# Mutating a minibinder against a Flavobacterium inclusion body protein

The target was an inclusion body protein from Flavobacterium.

Target sequence: MAKPVVITLTVQANTLFNLVNPTPVQIGACCSISDDNGGSGSPIENFTSTVFIDKNVKWKGETPDRGFSIAIDSIAYESNGTDVNFFDVSIIPGSGGRSGNANANVKKDDSLKGKLNEYILNFKVYDSGNNFKSFPIDPKLAINP

Starting binder sequence: MRFLLRRRNYLLEALYMRSSRGRDIYYISVWRNVGGRYRLLVFLFRDREAYEEAKEFYRRFIESL

Folding the sequences together gives this model.
Amino acid sequence: MAKPVVITLTVQANTLFNLVNPTPVQIGACCSISDDNGGSGSPIENFTSTVFIDKNVKWKGETPDRGFSIAIDSIAYESNGTDVNFFDVSIIPGSGGRSGNANANVKKDDSLKGKLNEYILNFKVYDSGNNFKSFPIDPKLAINP
Amino acid sequence: MRFLLRRRNYLLEALYMRSSRGRDIYYISVWRNVGGRYRLLVFLFRDREAYEEAKEFYRRFIESL
Repeated sequence: MAKPVVITLTVQANTLFNLVNPTPVQIGACCSISDDNGGSGSPIENFTSTVFIDKNVKWKGETPDRGFSIAIDSIAYESNGTDVNFFDVSIIPGSGGRSGNANANVKKDDSLKGKLNEYILNFKVYDSGNNFKSFPIDPKLAINP
Repeated sequence: MRFLLRRRNYLLEALYMRSSRGRDIYYISVWRNVGGRYRLLVFLFRDREAYEEAKEFYRRFIESL
């Protein structure tokens, strides 16, 4: 049964916030992704959520570190020449604030079956003083058959 | 490479980053808070020159407030 999918980014916020000029590997080591539809993959740039044609996808962030919060700033389609954009826009903006989420509906287009959508998840880590730092990770989407 | 400007109810962030897939990413985000409601405008650029021009444009806009 086709359904909306929620993708959750979990961040070791205190560790990541205090890294100086972290590399992509260091950023990824502070992050994990999960979803409510059995997504998998490692390392984080290979994490793949399966999503449904014509259904919503929501991204949210969380952290176990008190005083910190995670905001999803944007979801940006990252073309590699062989993948496709599952959405009607190249960039899905987050809702704003310290804990903003992003969401969009997958296009109603059966030709998406068998394709991948490589994307960049841009997020912020806020500390308790409302200072923030921004980071990217680049997981993937696939279509649930 | 990161540039931030915060003035009144505006926040400009301009970022260059390299993805874990080895791709250069140039983007600019602008936030505006009007009566507690945030609006996010995000722009993705294919090349550095266009990114630098847009960054300067939004910097001047925000500083003129």

All structures and binding effects described here were inferred by computation, and none was measured.

## Mutant 1: R23->K

As a variant of the starting design, R23->K was predicted to be an about equally effective binder. On the binder's third strand, R23 had rested against target E78 and N80 and formed salt bridges with target E78 and E118. Lysine traded these for a hydrogen bond to the backbone of target S79, which may have offset the loss. The mutation was not kept.

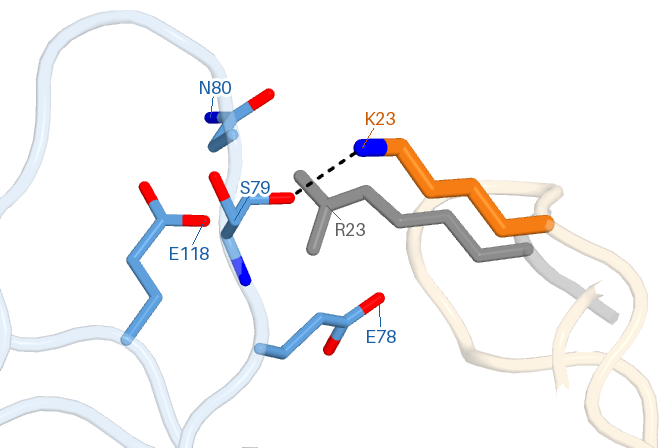
R23->K near target E78, S79, N80 and E118, with the old side chain in gray, the new one in orange and target residues in blue. Each close-up shows one of several predicted models, with close polar atoms joined by dashes; the text goes by what most predictions agree on, which may be fewer bonds.

## Mutant 2: L11->A

With L11->A, the modelled association with the target seemed to hold. L11, on the binder's second strand, had leaned on target F132, which alanine hardly reached. New hydrogen bonds from binder R6 and E13 to the target backbone may have compensated, although binder R2 lost its own. L11 stayed.

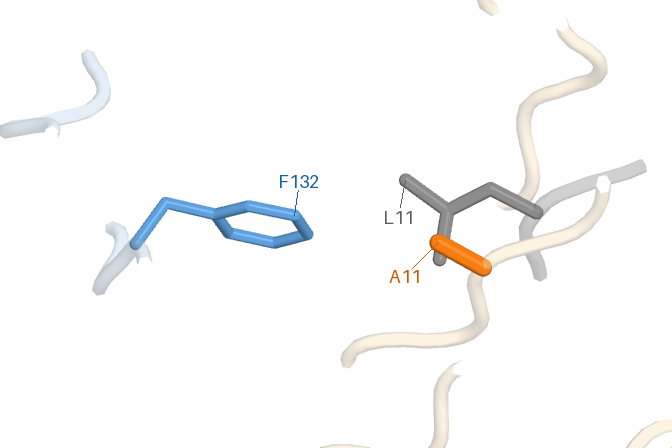
L11->A beside target F132.

## Mutant 3: S19->D

When S19->D was tried, binding dropped sharply, per the model. S19, on the binder's second strand, had hydrogen-bonded to target E78. The mutant could not be placed reliably on the target, so its contacts were unknown. Charge repulsion was a plausible cause, since aspartate would put a carboxylate near target E78 and D138. The starting design remained the best so far.

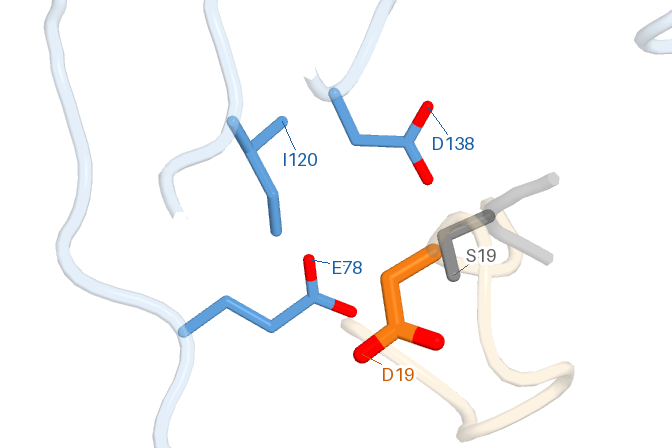
S19->D laid onto the earlier design's pose, with target E78, I120 and D138.

## Mutant 4: S20->A

In the predictions, S20->A appeared to boost binding. S20, in a binder loop, had touched target E45 and hydrogen-bonded to target D138 through both side chain and backbone. Alanine kept only the E45 contact, but binder S19 took up a hydrogen bond to D138. Binder M17 also met target F135, and binder R23 bonded to the backbone of target S79.

Removing the hydroxyl may have let the loop and its neighbours settle more favorably. This mutant became the best design so far.

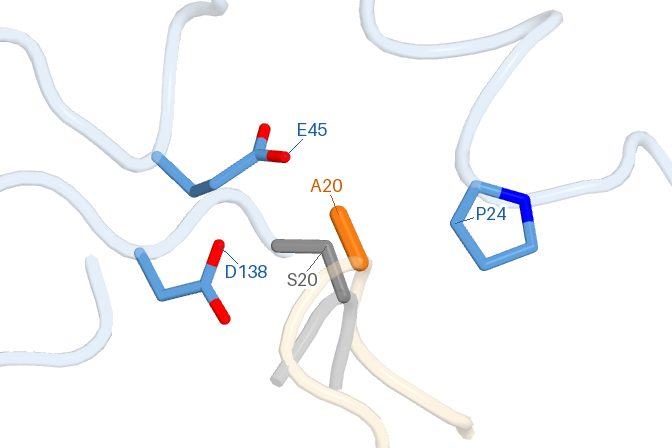
S20->A with target P24, E45 and D138.

## Mutant 5: V34->D

V34->D left computed binding essentially unchanged. Neither valine nor aspartate made a lasting target contact from this spot on the binder's third strand, which probably explained why the added charge mattered so little. The mutation was not carried forward.

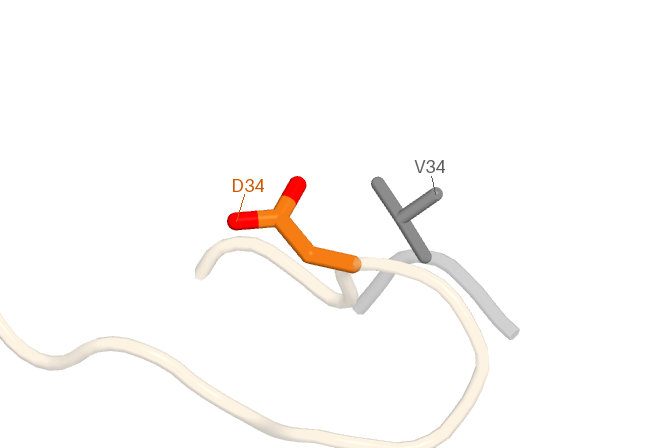
V34->D, with no target residue close enough to be drawn.

## Mutant 6: S19->D

As a variant of the best design so far, which now carried A20, S19->D was predicted to be a far weaker binder. The serine's hydrogen-bond partner here had been target D138, and once more the mutant had no trustworthy placement. A serine hydroxyl can donate a hydrogen bond to a carboxylate, whereas a charged aspartate cannot and would probably be repelled. S19 was retained.

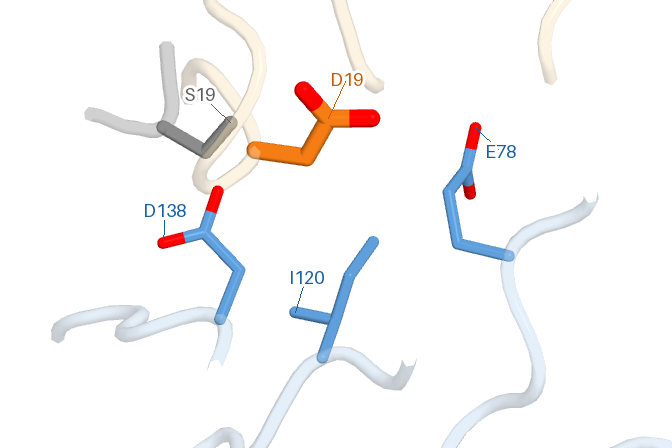
S19->D superimposed on the earlier design's pose, near target E78, I120 and D138.

## Mutant 7: V42->L

With V42->L, the predicted association seemed to deteriorate. V42, on the binder's fourth strand, had sat against target S74 and I91. Despite being larger, leucine only grazed S74 and no longer rested on I91.

Binder L4, Y27 and Y38 also lost contact with target F132, N122 and G96, respectively, while binder R46 gained a hydrogen bond to the backbone of target Y77. Such scattered changes suggested that the extra bulk had shifted the sheet. Leucine was dropped.

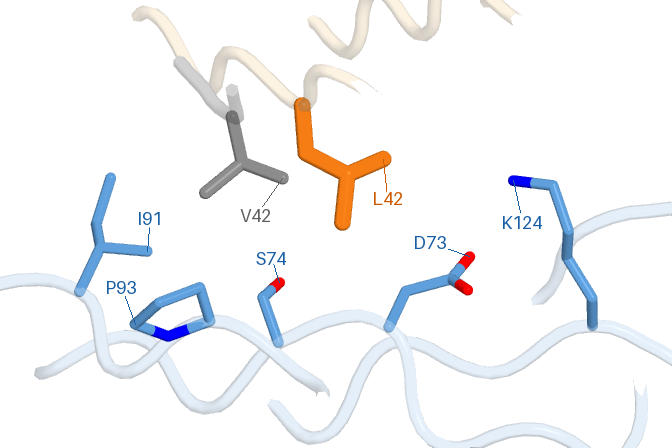
V42->L among target D73, S74, I91, P93 and K124.

## Mutant 8: V42->A

When V42->A was tried, binding rose substantially, per the model. Alanine gave up valine's contact with target S74 but stayed against target I91. Binder L15, M17 and L44 gained nonpolar contacts with target P136, I27 and I120, respectively. In exchange, M17 left target F135, and binder R21 and R23 lost some backbone-mediated hydrogen bonding.

Taken with the leucine result, this suggested that a smaller side chain let the two surfaces fit more closely. A42 joined A20 in the best design so far.

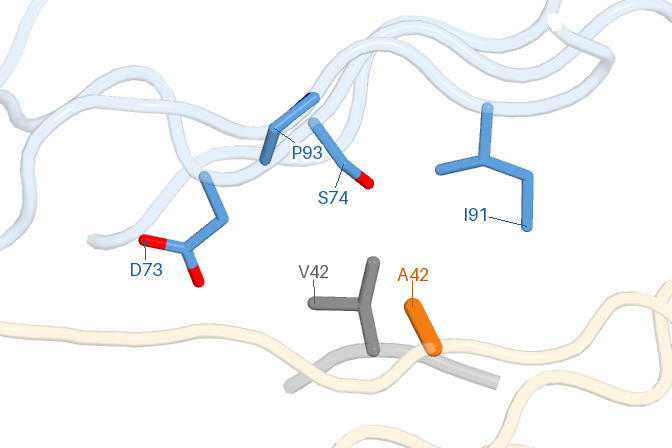
V42->A among target D73, S74, I91 and P93.

## Mutant 9: L4->D

In the calculations, L4->D appeared to be neutral. L4, on the binder's first strand, had lain against target F132, and aspartate made only glancing contact with that ring. Binder E13 picked up contact with F132 and binder R2 with target K133, perhaps making up the difference. As with binder L11, this leucine seemed individually dispensable, but it stayed in the design.

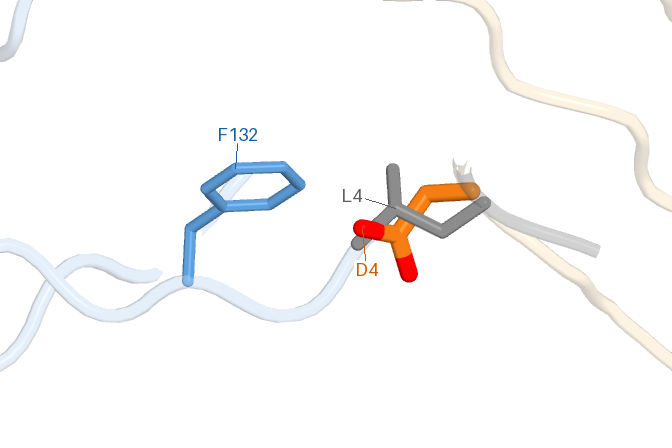
L4->D beside target F132.

## Mutant 10: R21->K

R21->K left predicted binding about where it was. From the binder loop, R21 had formed salt bridges with target E78 and E118 and hydrogen bonds to the backbone of target E45, D138 and P139, while lying close to the like charge of target K140.

Lysine kept the E118 salt bridge, the bond to the D138 backbone and packing against E45 and D138. That smaller network may have sufficed, especially without the close approach to K140. R21 was retained.

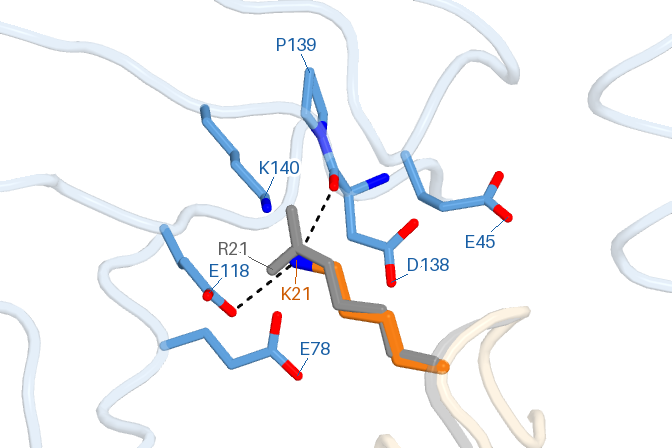
R21->K with target E45, E78, E118, D138, P139 and K140.

## Mutant 11: E13->M

As a variant of the best design so far, E13->M was computed to be a much weaker binder. E13, on the binder's second strand, had made a salt bridge with target K124 and a hydrogen bond to target S134, despite sitting near the acidic target D73. Methionine merely rested against S134.

Binder Y27 and W31 gained hydrogen bonds to D73, but these apparently could not replace the glutamate's polar interactions. The mutation was discarded.

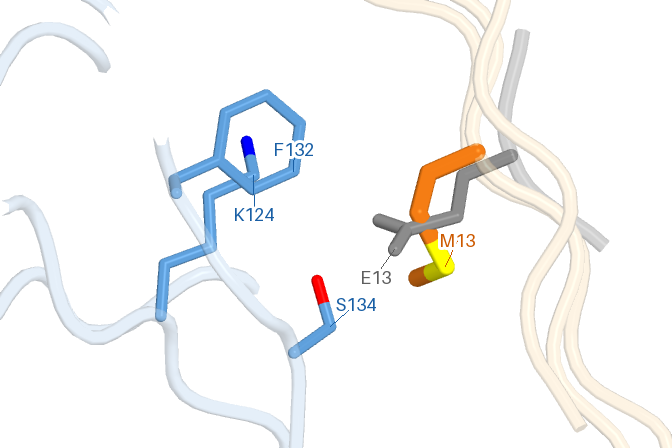
E13->M with target K124, F132 and S134.

## Mutant 12: E13->R

With E13->R, the modelled association seemed to deteriorate severely. Arginine still hydrogen-bonded to target S134 and also lay against target F132, but it could not pair with target K124. Since both a neutral and a positive replacement fared badly, the negative charge was probably what mattered, and an S134 hydrogen bond alone seemed insufficient. Binder E13 stayed.

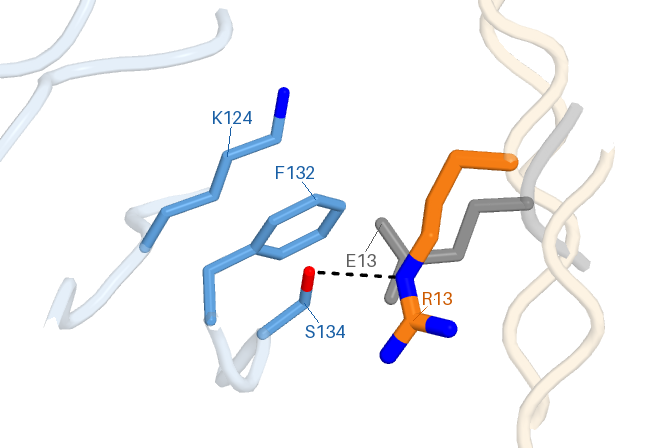
E13->R with target K124, F132 and S134.

## Mutant 13: L40->Y

When L40->Y was tried, binding fell steeply, per the model. L40, on the binder's fourth strand, had touched target P93. Tyrosine kept that contact, pressed against target D73 and hydrogen-bonded to its backbone.

These local gains did not explain the result. Farther away, however, binder L15 and M17 lost the contacts with target P136 and I27 that had arrived with A42, so the large ring may have disturbed the seating of the sheet. L40 was kept.

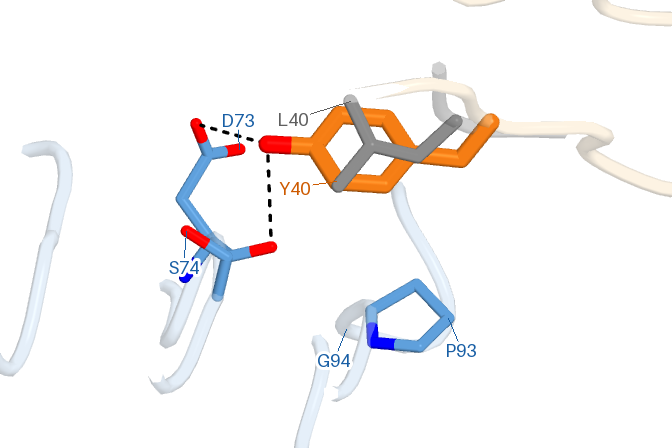
L40->Y near target D73, S74, P93 and G94.

## Mutant 14: A42->G

In the predictions, A42->G appeared to compromise binding. The alanine methyl group had rested on target I91, and glycine left that residue almost untouched. Glycine also tends to destabilize a strand. Among glycine, alanine, valine and leucine, alanine seemed just large enough to reach I91 without crowding the interface, and it stayed.

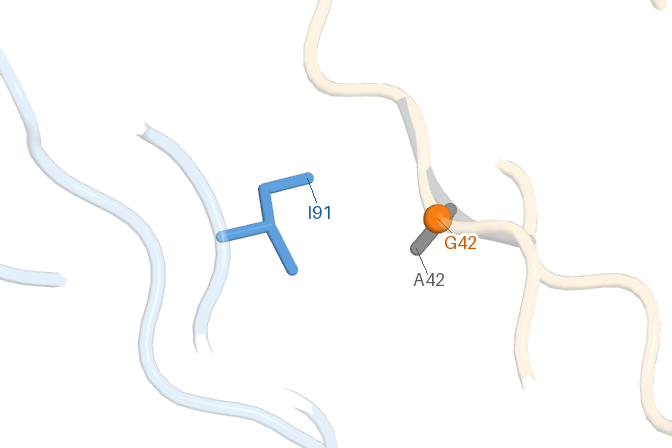
A42->G beside target I91.

## Mutant 15: W31->E

W31->E strengthened predicted binding. W31, on the binder's third strand, had spread over target D73 and the target loop residues G94, S95 and G96. Glutamate replaced that packing with a hydrogen bond to the backbone of target G97. Glycine-rich loops often expose backbone amides, which suit a carboxylate.

Changes elsewhere may have contributed too. Binder E13 was no longer close to the like charge of target D73, binder R6 bonded to the backbone of target N130, and binder M17 exchanged target I27 for F135, although binder L15 left target P136. E31 was carried forward with A20 and A42.

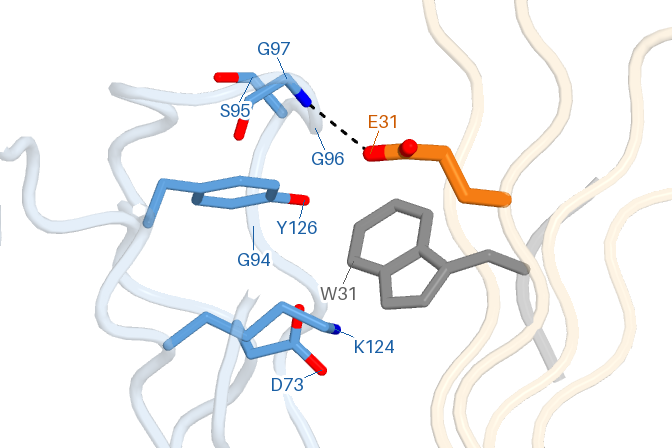
W31->E with target D73, G94 to G97, K124 and Y126.

## Mutant 16: Y38->H

As a variant of the best design so far, Y38->H was predicted to bind about equally well. On the binder's fourth strand, histidine lay against target G96 and G97 just as tyrosine had, suggesting that either flat ring could cover this stretch of backbone. The mutation was not adopted.

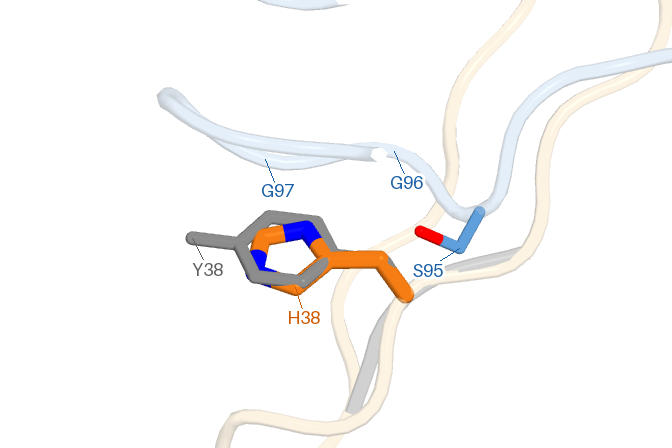
Y38->H against target S95, G96 and G97.

## The design with S20->A, V42->A and W31->E

The best design overall was mutant 15, which combined these three mutations. It was predicted to bind far better than the starting design, and its interface was modelled with confidence.

Final binder sequence: MRFLLRRRNYLLEALYMRSARGRDIYYISVERNVGGRYRLLAFLFRDREAYEEAKEFYRRFIESL

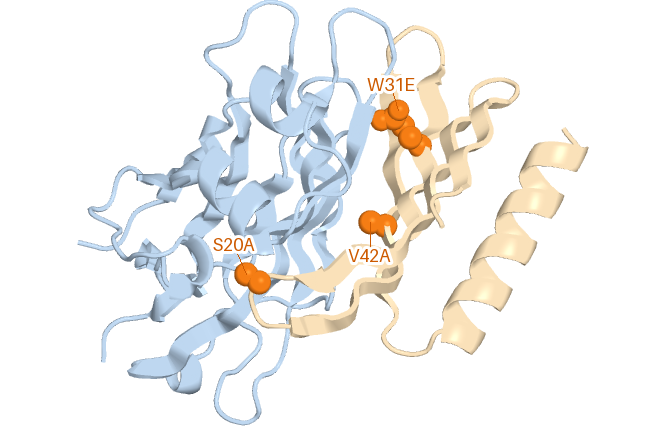
The whole final complex, with the target in pale blue, the binder in pale orange and the changed side chains A20, E31 and A42 as orange spheres.

## What the predictions favored against this target

At the acidic patch of target E45, E78, E118 and D138, the predictions favored a neutral hydrogen-bond donor at binder position 19, alanine over serine at 20, and positive side chains at 21 and 23. Lysine served about as well as arginine at either position, though uncharged residues were not tried there.

Near target K124 and S134, they favored glutamate at binder position 13. In the final model it bonded to S134 and touched target F132 without the earlier K124 salt bridge, so that pairing may not have been its whole role. Binder L4 and L11 also covered F132, but each tolerated the replacement tried. Binder M17, I25, Y27 and S29 contributed contacts across the target's strands and were never varied.

Opposite target I91 and P93, modelled fit seemed to matter more than bulk, with alanine preferred at binder position 42 and leucine over tyrosine at 40. Along the target's glycine-rich loop, the predictions favored glutamate over tryptophan at binder position 31 and accepted either ring at 38. The binder changes they argued against were aspartate at 19, loss of the acid at 13, tyrosine at 40, and going either larger or smaller than alanine at 42.